# Side-chain replacements in a nanobody against a Mesorhizobium HEAT repeat protein

The target was a HEAT repeat domain-containing protein from Mesorhizobium.

Target sequence: MNKRATLVYEGVKELDRSRTYKSLLSGETGEQIRAILTISWHDDWRFAQDVCFKYARHTDYSVRNIAIVGIGHIARIHGAIEIGSVLALLADLRHLGHHHGSVEDMLSDIMVYVARQGRREI

Starting nanobody, numbered sequentially rather than by an antibody scheme: QLQLVESGGGLVQAGGSLRLSCTASGSFSDAGWFRQGPGKEREFVAFINSNGDRTEYADSVKGRFTISRDNAKNTLYLQMNSLKSEDTAVYYCAALTDGKLIEAVWGKGTRVTVSS

Predicted starting complex, target first:
Amino acid sequence: MNKRATLVYEGVKELDRSRTYKSLLSGETGEQIRAILTISWHDDWRFAQDVCFKYARHTDYSVRNIAIVGIGHIARIHGAIEIGSVLALLADLRHLGHHHGSVEDMLSDIMVYVARQGRREI
Amino acid sequence: QLQLVESGGGLVQAGGSLRLSCTASGSFSDAGWFRQGPGKEREFVAFINSNGDRTEYADSVKGRFTISRDNAKNTLYLQMNSLKSEDTAVYYCAALTDGKLIEAVWGKGTRVTVSS
Repeated sequence: MNKRATLVYEGVKELDRSRTYKSLLSGETGEQIRAILTISWHDDWRFAQDVCFKYARHTDYSVRNIAIVGIGHIARIHGAIEIGSVLALLADLRHLGHHHGSVEDMLSDIMVYVARQGRREI
Repeated sequence: QLQLVESGGGLVQAGGSLRLSCTASGSFSDAGWFRQGPGKEREFVAFINSNGDRTEYADSVKGRFTISRDNAKNTLYLQMNSLKSEDTAVYYCAALTDGKLIEAVWGKGTRVTVSS
């Protein structure tokens, strides 16, 4: 696990946008999941959220699930997320009948970082 | 029901140029070109995002190929210059659908043969 965490950190630091774009369009679910995780950690937050919001609407459950996790990561790591886009995503998931346990984790991450930025008082 | 149709493939001499087109039945999001050479796996060629402000290329084609799009015509392009025999392949366009639910859609391919 420690060796794995170090490898992921170094790999994510070195993954460039070309490799990320290749993986996203590949049609291979595993490659898409890795690209989404990579983007949430090391790309600018606006690009990262654009990818995550797009892929949270993917036809494959596992891809949607990791994109939802990625949205929470972006809020936590970068301290930024478009709340209107989160609300639109939740409405779309509800309308399409898509149920993801990761939604609660995402919302928890967003609420923590929004509260810290808005509440420096005691 | 997004459909993609490639065109512009053919026989060309090494050093020559070709422009591939991919015409879509409607609007699309991020898109790219892939190719499959004889006896090889399908490989990435180029990527362009939905509004065209981000592009990426495989190292083997950088400086020779240019991806572009015309969203008013629902069309994706690949300008291929300084063609080499190694560029011989079936070229496929791929695009993400736009809207409430996305997926990758692929064309049937167009053959490019580069003769020496």

All structures and binding outcomes were computed predictions, not measurements.

## 1. F47V+K100E

Binder F47 lay against target Y21 and L25, and binder K100 formed a salt bridge with target D92. The mutant was predicted to bind more loosely than the incumbent, the starting design. It could not be placed reliably, so lost packing and repulsion from target D92 remained only possible causes.

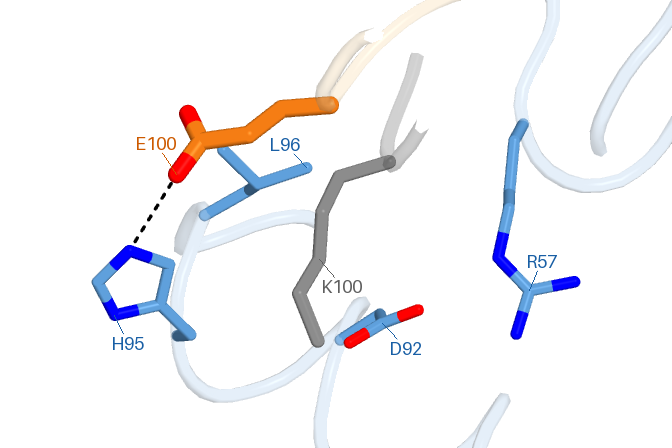
K100E near target R57, D92, H95 and L96, with the old side chain gray, the new one orange and target residues blue. The close-ups each come from a single predicted structure, whose polar contacts are dashed; the text counts only contacts that most of the models share.

## 2. F47V+R54N

F47V was paired with a replacement of binder R54, which bridged to target D44, touched target F47 and approached the like-charged target R17. The predicted hold on the target was weaker. No dependable geometry emerged to separate the two effects.

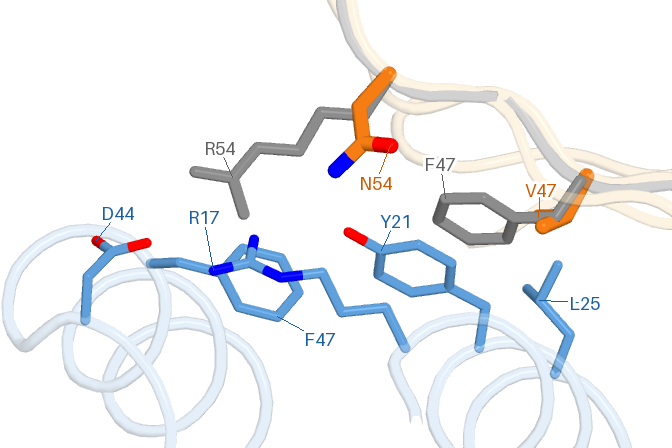
F47V+R54N laid onto the incumbent's pose, with target R17, Y21, L25, D44 and F47.

## 3. L96F

Binder L96 rested against target L25 and Y55. The computed verdict was an impaired binder. Its contacts were uncertain, but a rigid ring may have fitted poorly in the space leucine occupied.

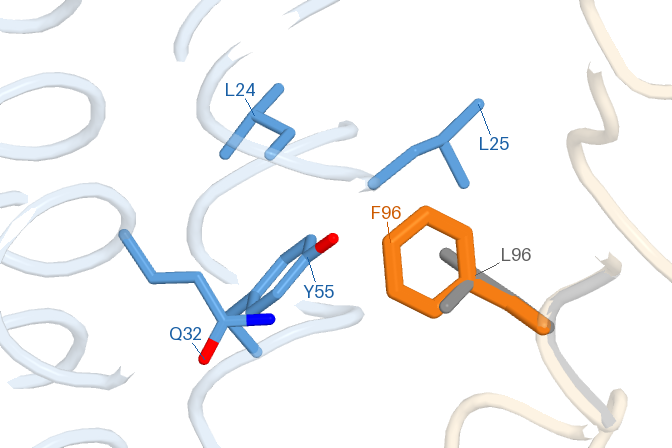
L96F laid onto the incumbent's pose, with target L24, L25, Q32 and Y55.

## 4. F47V

Binder F47, in contact with target Y21 and L25, was replaced alone. The binder ended up with worse predicted binding and no settled orientation. Valine was probably too short to cover this hydrophobic patch, which could also account for the first two results.

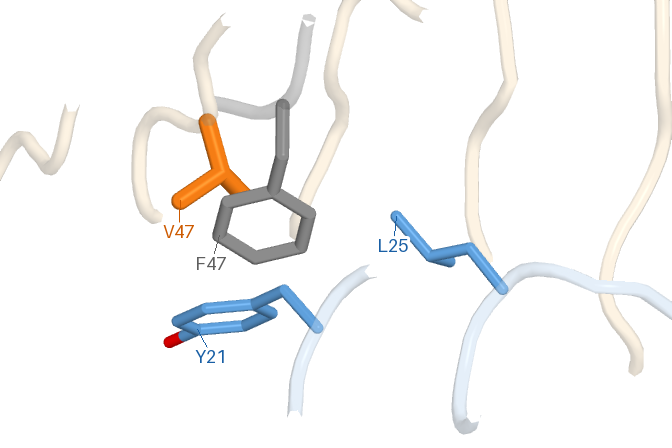
F47V beside target Y21 and L25.

## 5. R54K+L101I

Binder R54 paired with target D44, while binder L101 touched target T59 and L96. The replacements did essentially nothing to predicted binding, and the incumbent stayed.

The lysine bridged to target D43, hydrogen-bonded to target Y21 and touched target F47. The isoleucine only grazed the target, and binder I102 lost contact with target Y55 and H58. Gains and losses may have cancelled.

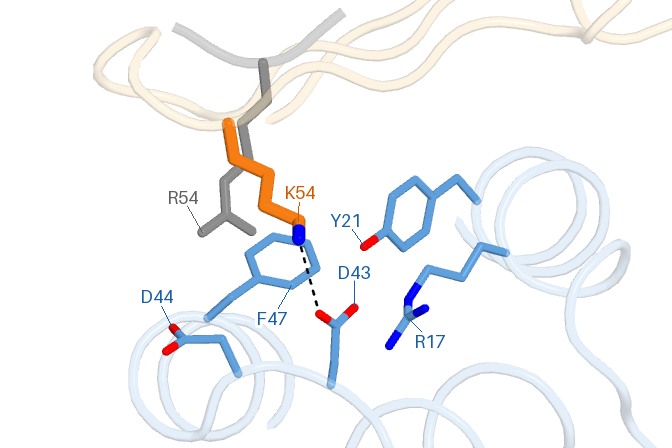
R54K among target R17, Y21, D43, D44 and F47.

## 6. F47I

Isoleucine replaced the binder ring that met target Y21 and L25. When it was introduced, modelled binding weakened and the placement became uncertain. Together with F47V, this suggested that a smaller, beta-branched side chain could not stand in for the flat ring.

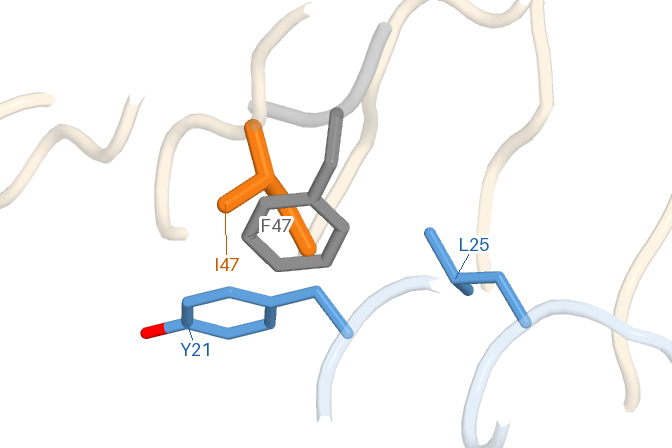
F47I beside target Y21 and L25.

## 7. S29E+A31W

Binder S29 and A31 made only glancing contact with target K54 and L25, respectively. The mutant was predicted to be a looser binder than the incumbent. No reliable contacts were available to explain the loss or assign it to either replacement.

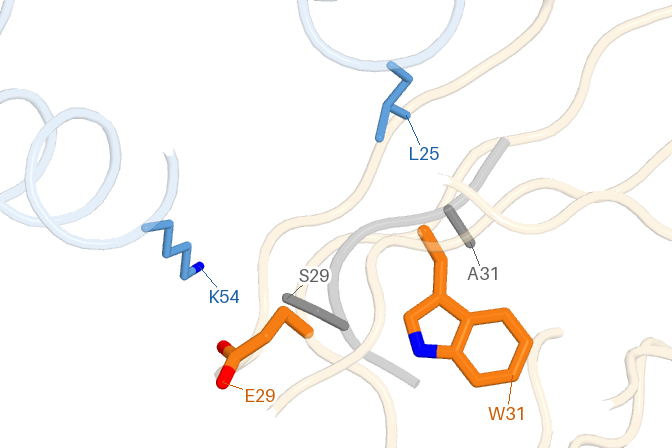
S29E+A31W near target L25 and K54.

## 8. L101W

Binder L101 sat against target T59 and L96. With tryptophan there, the predicted hold was about unchanged, and the starting design remained the incumbent. The ring met target R57, H58, R64 and L96, so the site apparently accepted bulk without rewarding it.

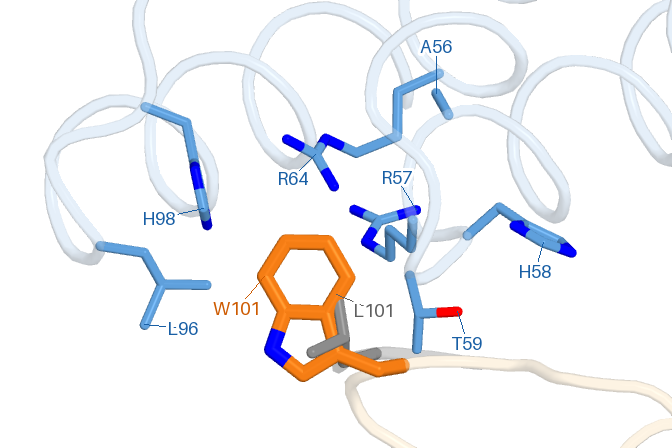
L101W near target R57, H58, T59, R64 and L96.

## 9. R54F+K100P

Binder R54 and K100 formed salt bridges with target D44 and D92, respectively. The computed verdict was an improved binder, which became the incumbent.

Binder F54 lay against target F47, and binder P100 brushed target R57 and L96. Binder W106 gained packing and a hydrogen bond to the backbone at target L25. Relief of repulsion from target R17, or loop stiffening by proline, may have outweighed the lost bridges, but neither replacement was tested alone.

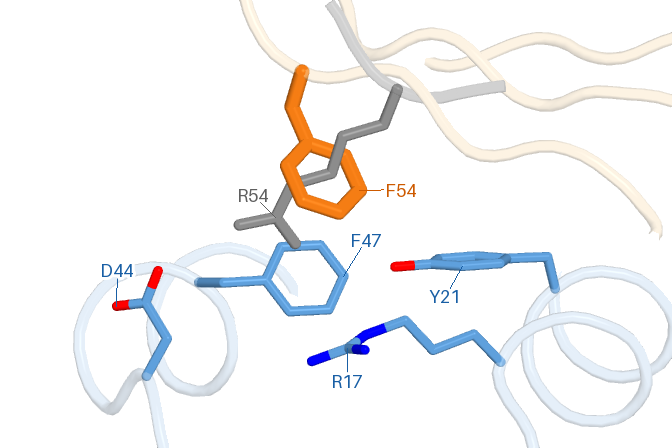
R54F among target R17, Y21, D44 and F47.

## 10. F47R+L101F

Binder F47 had faced target Y21 and L25 from the start, and binder L101 now touched target R57 and T59. The mutant ended up with far worse predicted binding and no trustworthy placement. Since position 101 had tolerated tryptophan, a charge at the hydrophobic patch was the likelier cause.

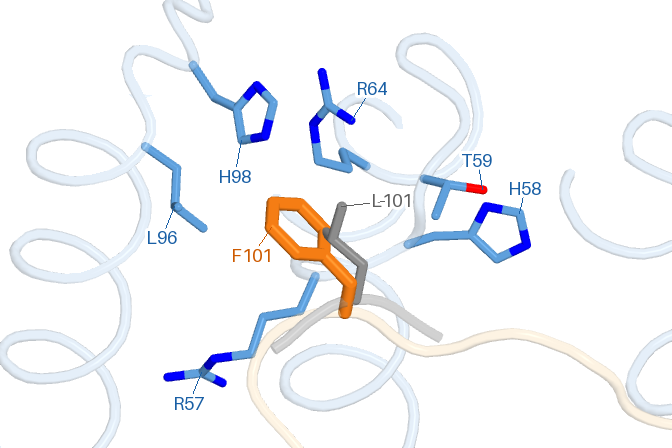
L101F near target R57, H58, T59, R64 and L96.

## 11. D30Q+L101N

Binder D30 formed a salt bridge with target K54, and binder L101 contacted target R57 and T59. The replacements sharply reduced predicted binding, leaving the geometry unresolved. Loss of the charge pair, of hydrophobic surface, or of both could have been responsible.

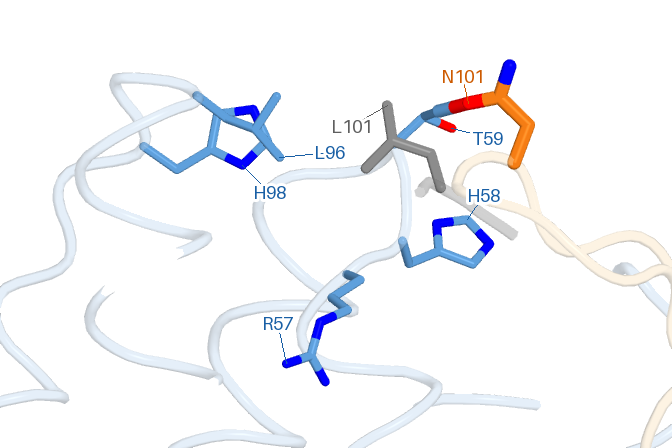
L101N near target R57, H58, T59, L96 and H98.

## 12. A104N

Binder A104 touched target L25. When asparagine was introduced, predicted binding improved, and the replacement was carried forward.

Binder N104 hydrogen-bonded to the backbone of target L24 and L25 and to target Q32 and H58, and it rested against target G27. Binder W106 left target L25 for a hydrogen bond to the backbone of target S26, while binder F54 lost contact with target F47. The amide probably helped by reaching polar groups that alanine could not engage.

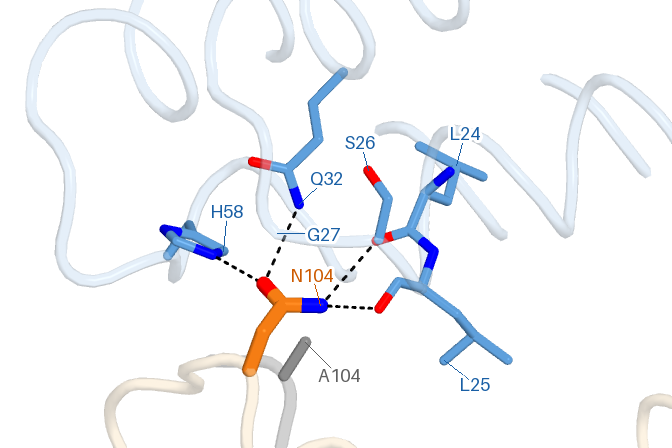
A104N among target L24, L25, S26, G27, Q32 and H58.

## 13. G32F+L101Y

Binder G32 scarcely reached target L25, and binder L101 lay against target R57, T59 and L96. The mutant was predicted to bind more tightly and became the incumbent.

Binder F32 covered target Y21 and L25, while binder Y101 touched target T59 and L96 and hydrogen-bonded to target H98. The nanobody shifted, taking its F47 off target Y21 and L25 and bringing its F34 onto target Y21. Binder F44 moved from target K22 to R17, and binder D30 approached the like-charged target D50. The new ring on the hydrophobic patch and the tyrosine hydrogen bond were both plausible contributors.

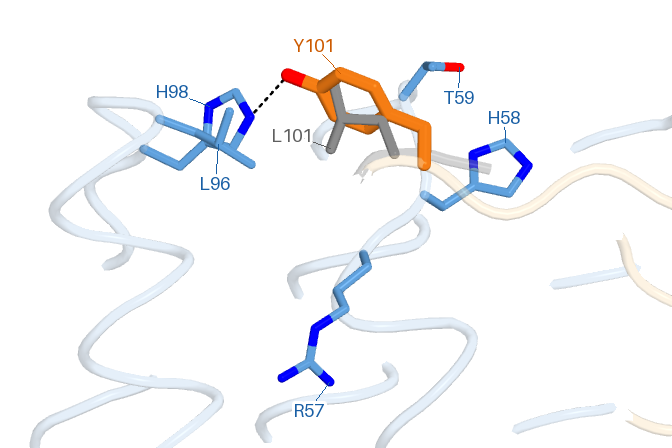
L101Y near target R57, H58, T59, L96 and H98.

## 14. F54T+Y101L

Binder F54 now contacted target D44, R46 and F47, and binder Y101 engaged target T59, L96 and H98. The mutant's predicted hold was much weaker.

Threonine made no persistent contact. Leucine touched target R57, T59 and L96 but could not hydrogen-bond to target H98. Losing one or both rings apparently outweighed a backbone hydrogen bond regained between binder I102 and target T59.

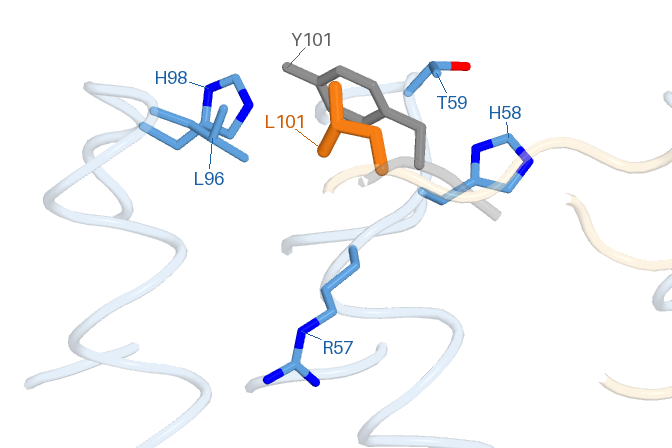
Y101L near target R57, H58, T59, L96 and H98.

## 15. F32L+I102V

Binder F32 covered target Y21 and L25. Binder I102 lay against target K54, Y55 and H58 and shared a backbone hydrogen bond with target R57. The computed verdict was a severely impaired binder. No reliable arrangement was found, but shrinking these hydrophobic side chains may have left gaps at either site.

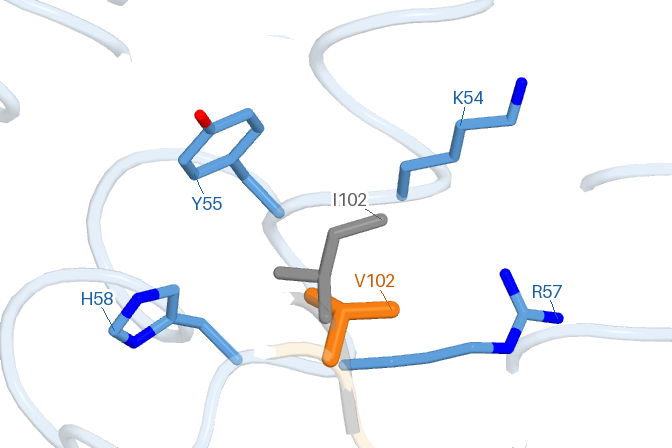
I102V beside target K54, Y55, R57 and H58.

## 16. F32M+Y101Q

Binder F32 met target Y21 and L25, and binder Y101 met target T59, L96 and H98. The mutant ended up binding far worse in the prediction.

Methionine kept both partners, whereas glutamine retained only target T59. Binder F54 also lost target R46, and binder L96 lost target K54. The contacts pointed toward position 101, although flexible methionine may also have packed less well than a ring.

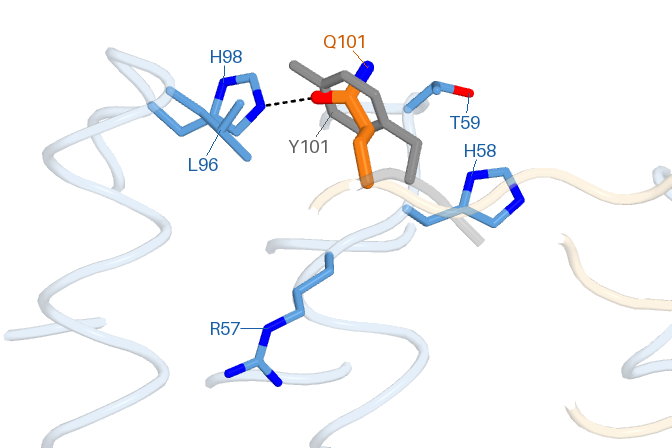
Y101Q near target R57, H58, T59, L96 and H98.

## 17. I102W+N104F

Binder I102 engaged target K54, Y55, R57 and H58, while binder N104 by now only rested against target L25. The replacements greatly reduced predicted binding. The new contacts could not be established, but either large ring may have crowded a closely fitted loop.

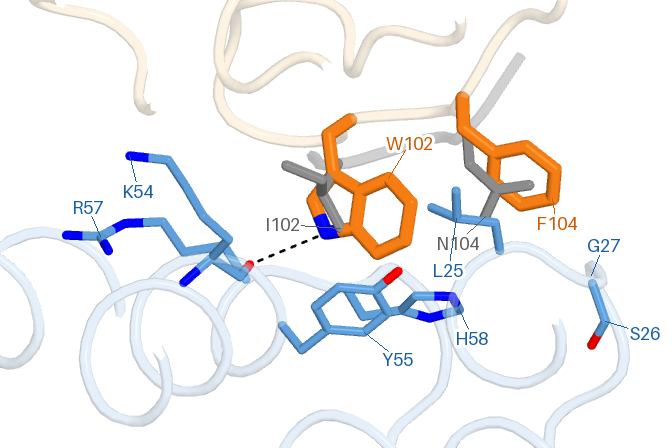
I102W+N104F near target L25, S26, G27, K54, Y55, R57 and H58.

## Final design and target preferences

The best design was mutant 13, carrying G32F+R54F+K100P+L101Y+A104N. It was predicted to bind far better than the start, with a confidently modelled interface.

Final sequence: QLQLVESGGGLVQAGGSLRLSCTASGSFSDAFWFRQGPGKEREFVAFINSNGDFTEYADSVKGRFTISRDNAKNTLYLQMNSLKSEDTAVYYCAALTDGPYIENVWGKGTRVTVSS

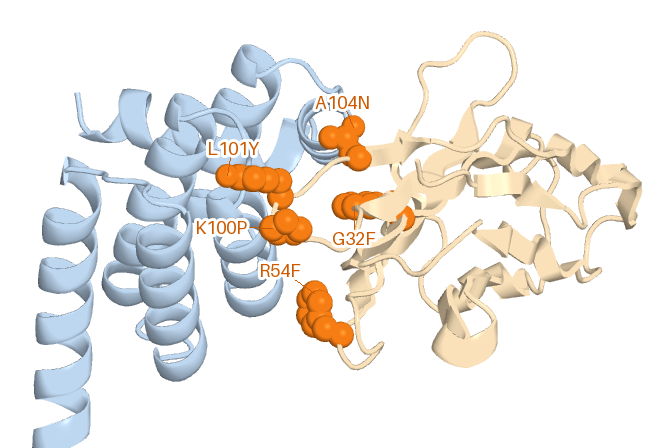
The final complex, with the target pale blue, the binder pale orange and side chains that differ from the start as orange spheres.

The predictions favored aromatic cover of target Y21 and L25, supplied by binder F32 and F34, with binder W106 also against target L25. They favored a design with phenylalanine at binder positions 47 and 54, both against target F47, and proline at binder position 100. Binder position 101 appeared best served by a ring that could also hydrogen-bond to target H98, and position 104 by a small amide, although its initial hydrogen bonds did not persist. Aliphatic binder L96 and I102 covered target K54 and Y55, while acidic binder D30 and E56 paired with target K54 and R17.

The clearest things to avoid in the binder were valine or isoleucine at 47 and phenylalanine at 96, each tested alone in the starting design. On the less direct evidence of paired replacements, the predictions also disfavored arginine at 47, non-aromatic residues at 32, threonine at 54, amides at 101, loss of the acid at 30, resizing I102 and a bulky ring at 104.